The target is a methyltransferase, or possibly one domain of it: MGQQQIVQGDCLRVLKRMKAGTVDVVITSPPYNIGLGYLSYKDRRSEADYLDWMMDVASAVRRVMNPEGSFFLNIAGTSSEPWLPFELAVRLRDLFVLQNHISWVKSIAVGETSFGHFKPVNSGRYLNRNHEHLFHLTLKGDVPLKRLDAGVPFKDKSNIARRGHAQDRRCRGDTWFVPYETVRDRQQKFNHPGTFPVALPELCIRLHGQPAPVVLDPFMGTGTTLLAAARLQAHGIGIEVDPAYVAIARQRLKDQLED

The starting binder is a nanobody, numbered sequentially rather than by an antibody scheme: QVQLVESGGGLVRTGGSLRLSCAASGSNGDMFRVKWYRQAPGLQREWIATIYLAGVVFYASSVEGRFTGSRENEETVYLYLNNLEPEDTAVYYCEVYDYDSAEYYWGQGTQVTVSS

Predicted structure:
């Protein structure tokens, strides 16, 4: 049965003590500009310090990952640091292969119809930020996936029989529309930077497809990755330095189990 | 507080080899990322290599293929300098960022001198 473990502490120190090669899936959205700057966040040295820190985290993650493991890294840029996710991705080539680049779409307009929540941007010069990157990183670039487990139903059901498929599933592709579904979900996003909806880590775990995997979130925040792991009978490990987020995560897991 | 000690420098002829070491002590002694720099007389400090916790090493193009970094353990890293040329003559420094103090630390440096 899947066990959910919360470790209060700094992720680098906790990861250093973890046994090498024991984690099957890593899913995280790291905090942005957390406590590293001795200069303003707009200073190139401050951005360089953040990138160095993320490389330390990524190398520690690599050590604990199973050689056939998947690392799903969620990150976005800002108007003041639009290059950040790209600079990080280029540096990560030294540690991993980018096996899939997934676009996580939080909101979208299709024709005249809007889906998801469009967060306002008070600017005449910048667009609403309605997507983020989800980098699927692996050691060799060839991890087998269960694409149908993260798939979608066929739109035209006659394609199942006509094409000889065993089930009503097809590949979701690399553009994932996963909106925040409730006002509570949106409020958590605003109050806890780096929070994603539970459907996102669920899709990551299903896509990786290993039964009963060990799932790690080195920046778990309020524990959304652990909720996803629990729902999918995976073993979760969440690392968080802030005791207030740890308390919220423990309560959320308790509430889910009692249902 | 972290203390760093570089060692292994010396005088060597062109084409020779040296092994530099960077050893940390102090607070936790943790060396998550170690950067190697060098500074020749009258020049700015030049980044030459970064050694990460996983043992993965990044090199500047000026030394790639000739220098090899490795991690011995949590407190010690090495930089192997091969096929040395007079242009490699410099003081070599290692740098560590300590997350407990939020400060960068450098050692005193170790002199590498390459003669014709």
């Amino acid at each position: 049965m899947g066990q959910q473990q919360i470790v209060q502490g700094d992720c680098l120190r906790v990861l250093k003590r973890m046994k090498a090669g024991t984690v099957d899936v890593v899913i995280t959205s790291p905090p942005y500009n957390i406590g590293l700057g001795y200069l303003s966040y707009k200073d190139r040295r401050s951005e360089a310090d953040y990138l160095d820190w993320m490389m330390d985290v990524a190398s520690a993650v690599r050590r604990v990952m199973n050689p056939e493991g998947s690392f799903f890294l969620n990150i976005a840029g800002t108007s003041s640091e639009p290059w950040l996710p790209f600079e990080l991705a280029v540096r990560l080539r030294d540690l991993f292969v980018l096996q899939n680049h997934i676009s996580w779409v939080k909101s979208i307009a299709v024709g005249e119809t809007s889906f998801g929540h469009f967060k306002p941007v008070n600017s005449g010069r910048y667009l609403n930020r309605n997507h983020e990157h989800l980098f699927h990183l692996t050691l060799k670039g060839d991890v087998p996936l269960k694409r149908l487990d993260a798939g979608v139903p066929f739109k035209d059901k006659s394609n199942i029989a006509r094409r000889g498929h065993a089930q009503d599933r097809r590949c979701r592709g690399d553009t994932w529309f996963v909106p925040y579904e409730t006002v509570r979900d949106r409020q958590q996003k605003f109050n806890h930077p780096g929070t994603f909806p539970v459907a996102l880590p669920e899709l990551c775990i299903r896509l990786h497809g290993q039964p009963a995997p060990v799932v790690l979130d080195p920046f778990m925040g309020t524990g959304t990755t652990l909720l996803a792991a629990a729902r999918l009978q995976a073993h979760g490990i969440g690392i968080e330095v802030d005791p207030a987020y740890v308390a919220i995560a423990r309560q959320r897991l308790k509430d889910q189990l009692e249902d | 507080q972290v203390q760093l000690v570089e060692s292994g420098g010396g005088l060597v002829r062109t084409g020779g080899s040296l092994r530099l070491s960077c050893a940390a002590s102090g607070s936790n002694g943790d060396m998550f990322r170690v950067k190697w720099y060098r500074q020749a007389p009258g020049l700015q400090r030049e980044w030459i290599a970064t050694i990460y916790l996983a043992g993965v090493v990044f090199y500047a193009s000026s030394v790639e293929g000739r220098f090899t970094g490795s991690r011995e353990n949590e407190e010690t890293v090495y930089l192997y300098l091969n096929n040395l040329e007079p242009e490699d003559t410099a003081v070599y420094y290692c740098e560590v960022y300590d997350y407990d103090s939020a400060e960068y630390y450098w050692g005193q440096g170790t002199q590498v001198t390459v003669s014709s």

The site is mostly helical. It includes the target's basic R13, K16, R62 and R63, acidic D49, D52, D56 and D94, and hydrophobic L12, W53, M55 and L95, with a loop contributing G35 and L36. All structures and binding effects here are computed, not measured. Each round edits the reference, the best design so far.

## Round 1: F32Y/F58K

F32Y/F58K is predicted to boost binding greatly, and becomes the reference. In CDR2, F58 only packs against the target's D94, whereas lysine adds a salt bridge. In CDR1, Y32 keeps phenylalanine's contacts with the target's L12 and D56 but loses K16. The new charge pair is an attractive explanation, though the two edits cannot be separated.

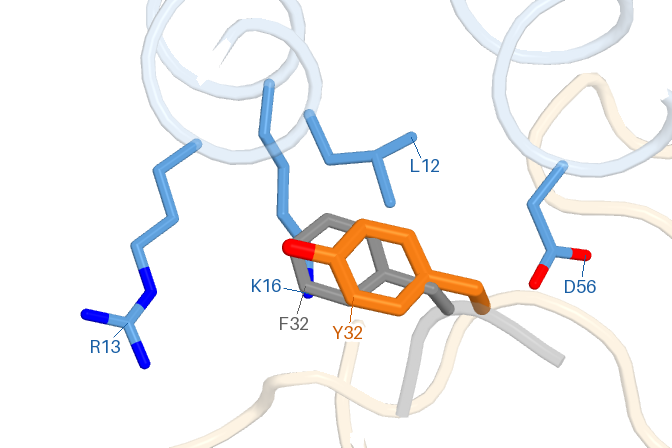
F32Y beside target L12, R13, K16 and D56, with the old side chain gray, the new one orange and the target blue. Each close-up shows one of several predicted models, with close polar atoms joined by dashes; a bond that most other predictions lack is treated as absent in the text.

## Round 2: G29S/Y32K/Y99H

G29S/Y32K/Y99H is predicted to be severely damaging, and is dropped. The variant has no reliable pose. In the reference, G29 makes a backbone hydrogen bond to the target's K16, and both tyrosines lie against its L12 and D56. Y99, in CDR3, also reaches target L36 and W53 and hydrogen-bonds to D56. Replacing both tyrosines plausibly removes too much packing.

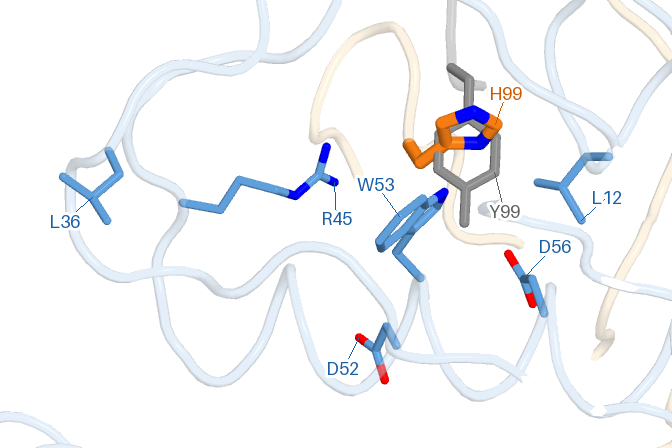
Y99H among target L12, L36, R45, D52, W53 and D56.

## Round 3: Y32W

Y32W is predicted to diminish binding, so tyrosine stays. Tryptophan keeps the target's L12 and D56 and adds K16, but the binder's Y99 loses touch with target L36. The larger ring may disturb its neighbor, at a cost that new polar contacts elsewhere do not repay.

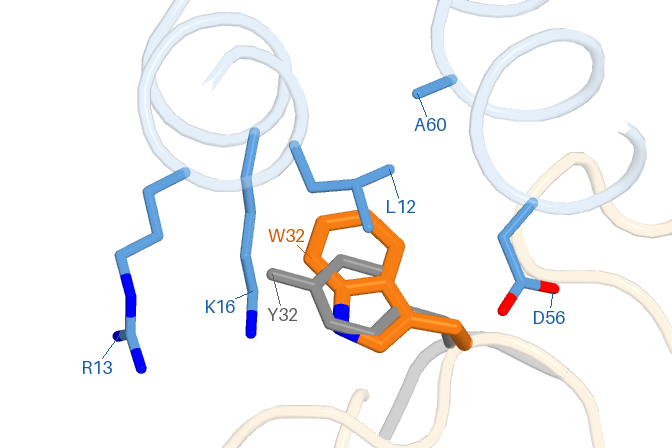
Y32W with target L12, R13, K16, D56 and A60.

## Round 4: D100S

D100S is predicted to be tolerated, without a gain, and the reference stands. This CDR3 aspartate forms a salt bridge with the target's R13, which serine scarcely reaches. That bridge appears dispensable.

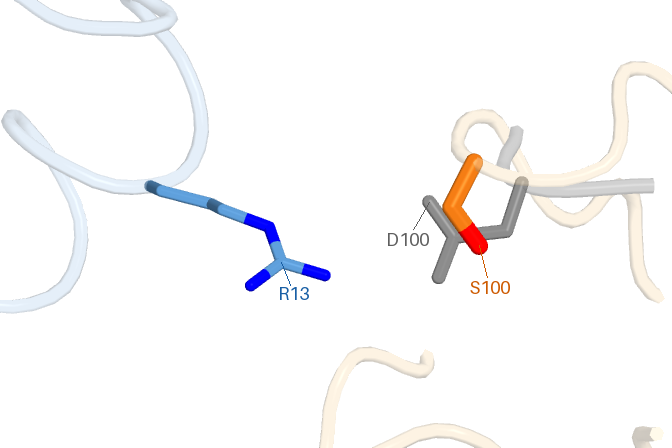
D100S next to target R13.

## Round 5: A102S

Predicted binding is essentially unchanged by A102S, which is not kept. Neither alanine nor serine at this CDR3 position makes lasting contact with the target.

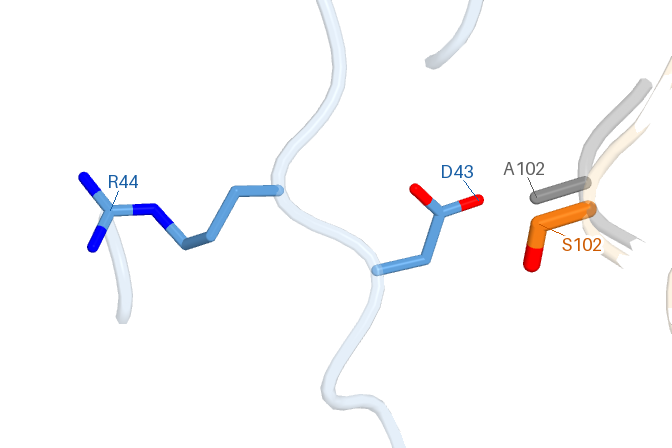
A102S with target D43 and R44.

## Round 6: A54N/V56T/A102R

A54N/V56T/A102R is predicted to be damaging, and is set aside. In CDR2, A54 and V56 both pack against the target's R62. Asparagine shifts to R63 while keeping S59, and threonine retains only L95. The binder's R102 finds no stable partner, and its Y99 loses target L36. The lost packing may explain the decline.

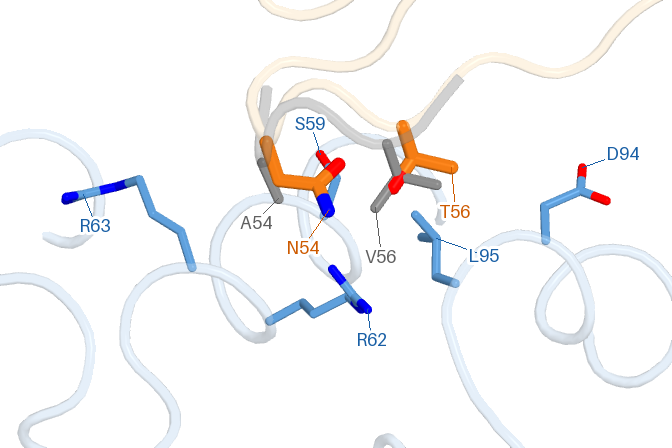
A54N and V56T facing target S59, R62, R63, D94 and L95.

## Round 7: A54D

A54D is predicted to boost binding, giving a new reference. Aspartate keeps alanine's packing on the target's S59 and R62, extends it to R63 and forms a salt bridge with R62. A short acid seems well suited to this pair of arginines. The binder's Y32 also picks up target K16.

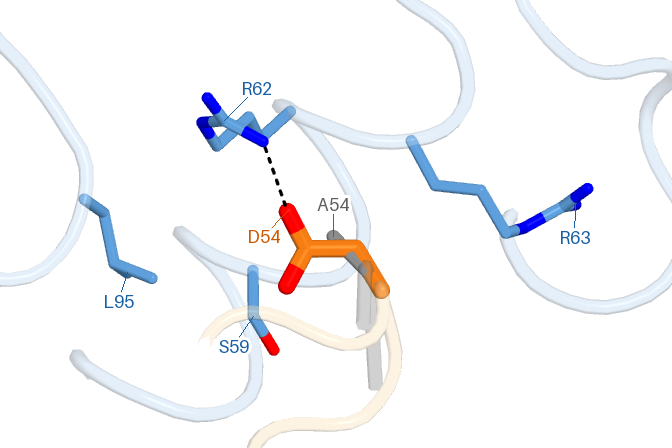
A54D with target S59, R62, R63 and L95.

## Round 8: G29E/V34R/A102R

G29E/V34R/A102R is predicted to be advantageous, and all three edits carry forward. In CDR1, E29 keeps glycine's backbone hydrogen bond to the target's K16, while position 34 has no steady contact before or after. R102 now hydrogen-bonds to the backbone of target G35, which it does not do in round 6. The binder's N28 and L53 gain contacts with target K16, and its Y32 bonds to the R13 backbone, although some CDR2 contacts are lost. No single edit can take the credit.

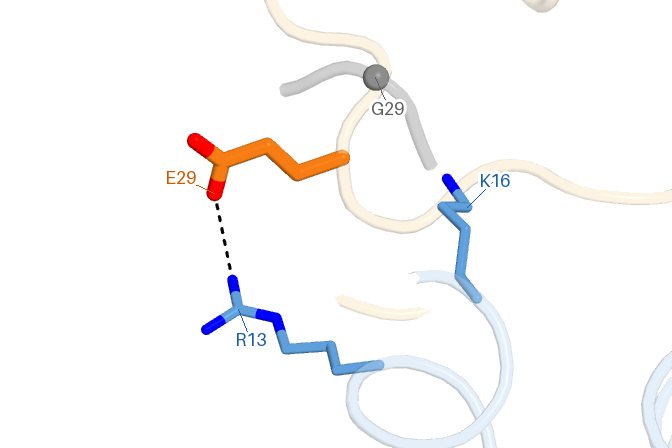
G29E near target R13 and K16.

## Round 9: D54I/V56A

D54I/V56A is predicted to be tolerated but no better, so the reference stays. Isoleucine gives up aspartate's salt bridge to the target's R62, yet keeps the backbone hydrogen bond to S59 and packs against R62, R63 and L95. Alanine only grazes the surface valine covered. Packing at 54 apparently can make up for the missing charge.

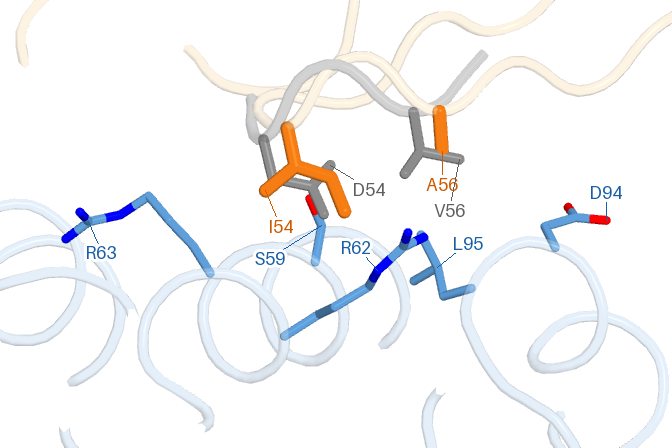
D54I and V56A against target S59, R62, R63, D94 and L95.

## Round 10: D54G/V56F/K58F

Binding is predicted to diminish with D54G/V56F/K58F, which is discarded. Glycine loses aspartate's hold on the target's S59 and R62, while F56 touches the same R62 and L95 as valine. F58 packs on target M55 and D94 but cannot form lysine's salt bridge. Two charge pairs go at once, and the added rings seem not to compensate.

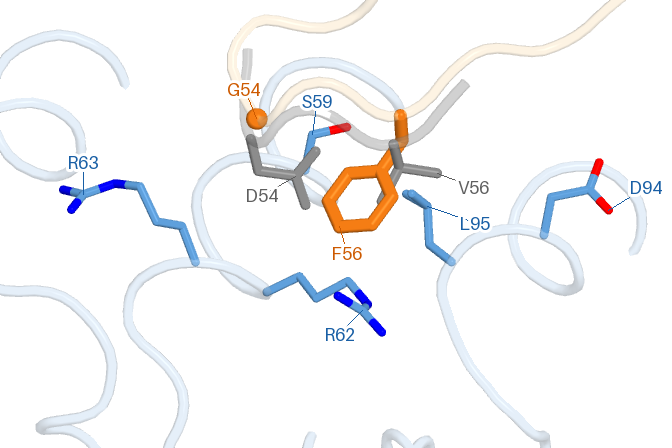
V56F and D54G with target S59, R62, R63, D94 and L95.

## Round 11: R33H/D54E

R33H/D54E is predicted to diminish binding sharply, and is not adopted. In CDR1, R33 forms salt bridges with the target's D52 and D56. Histidine, shorter and mostly neutral, still packs there and hydrogen-bonds to D56, but makes neither bridge. E54 keeps its charge yet leaves target S59 and R62 for R63, suggesting that length matters too. Either edit could account for the loss.

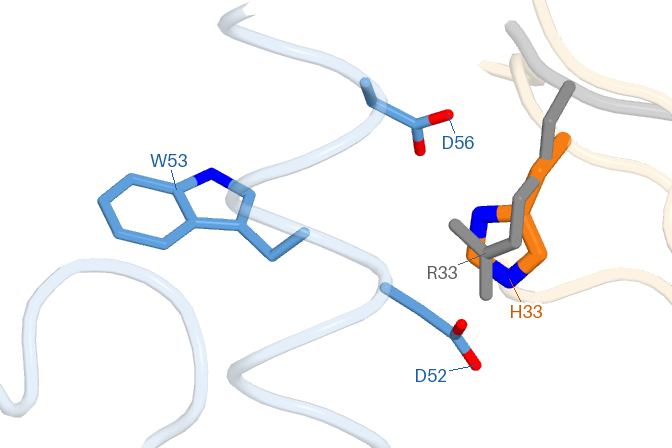
R33H beside target D52, W53 and D56.

## Round 12: Y52A

Y52A alone is predicted to be severely damaging, so the tyrosine remains. Its ring, in CDR2, lies across the target's M55, S59 and L95, and with alanine the model finds no convincing pose. A methyl group presumably cannot cover this largely hydrophobic patch.

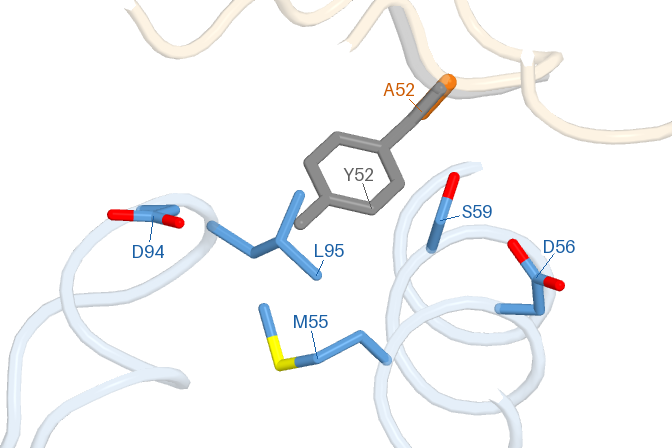
Y52A, laid onto the earlier design's pose, with target M55, D56, S59, D94 and L95.

## Round 13: Y32V/Y99L

For Y32V/Y99L, binding is predicted to diminish steeply, and both tyrosines stay. Valine still touches the target's L12, K16 and D56 but loses the hydrogen bond to the R13 backbone. Leucine keeps only L12, giving up L36, W53 and D56. Hydrophobicity alone seems a poor substitute for tyrosine's reach and hydroxyl.

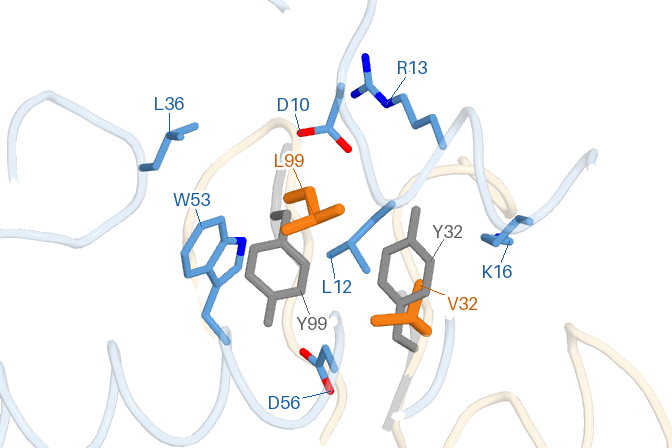
Y32V and Y99L among target D10, L12, R13, K16, L36, W53 and D56.

## Round 14: Y32F/Y97R/Y99E

Y32F/Y97R/Y99E is predicted to be highly damaging, and the reference holds. F32 keeps its packing but cannot bond to the target's R13 backbone. In CDR3, R97 packs on target D52, where Y97 only brushed L36. E99 loses target L36 and sets a negative charge beside D56 in place of a hydrogen bond. That repulsion probably contributes, as may the loss of the salt bridge from binder K35 to target D52.

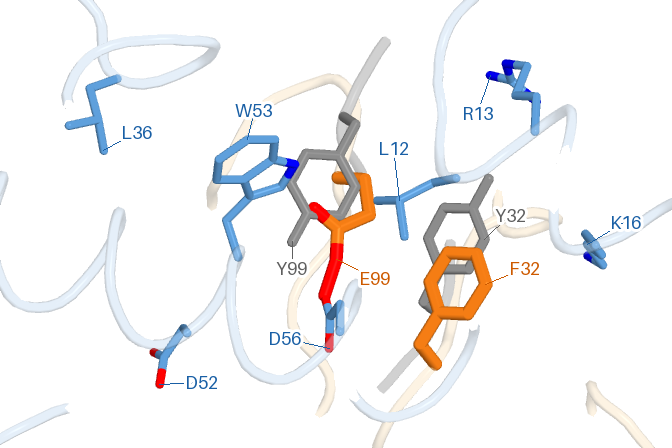
Y99E and Y32F with target L12, R13, K16, L36, D52, W53 and D56.

## Round 15: Y104R

Y104R is predicted to leave binding about the same, and is not retained. This CDR3 tyrosine packs against and hydrogen-bonds to the target's D49, whereas arginine forms salt bridges with D49 and D52. The two arrangements appear roughly equivalent.

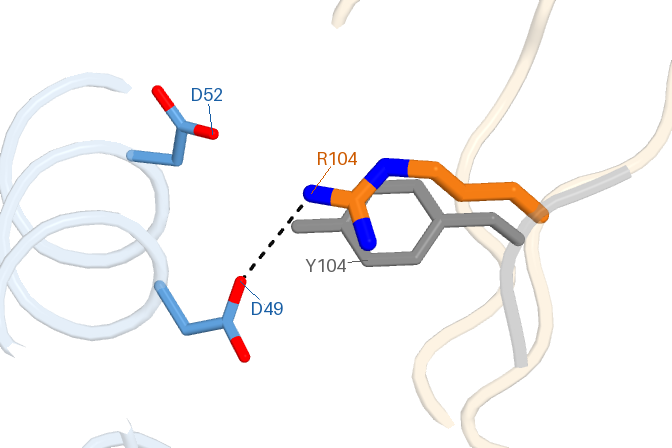
Y104R facing target D49 and D52.

## What the target wants

The best design comes from round 8, carries G29E/F32Y/V34R/A54D/F58K/A102R, and is predicted to bind far better than the start: QVQLVESGGGLVRTGGSLRLSCAASGSNEDMYRRKWYRQAPGLQREWIATIYLDGVVKYASSVEGRFTGSRENEETVYLYLNNLEPEDTAVYYCEVYDYDSREYYWGQGTQVTVSS

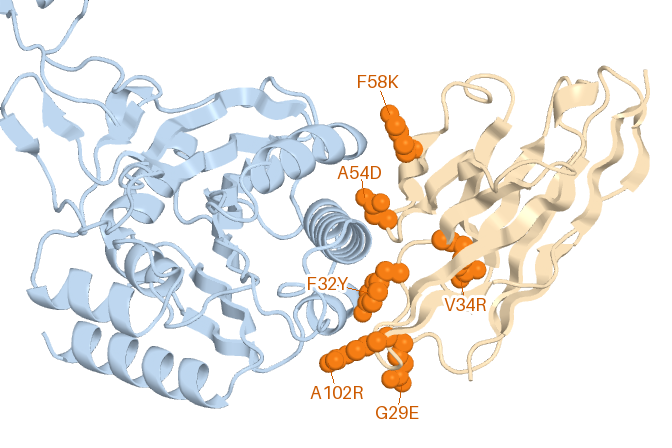
The final complex, with the target pale blue, the binder pale orange and side chains that differ from the start as orange spheres.

The predictions favor tyrosines at binder positions 32, 52 and 99. Y52 covers the target's M55 and L95, while Y32 and Y99 share its L12 and add hydrogen bonds. The evidence is cleanest for Y52, since Y99 is only changed alongside other residues.

Around these rings, the favored designs match charges: binder R33 and K35 against the target's D52/D56 patch, K58 against D94, and D54 against R62. Isoleucine also serves at 54 when paired with A56. Positions 100 and 104 are more forgiving, and extra salt bridges do not guarantee a predicted gain.

The models argue against stripping the rings, enlarging position 32 to tryptophan, or placing an acid at 99 beside target D56. Glycine, asparagine or glutamate at 54 and histidine at 33 are also suspect, though each appears only in combination.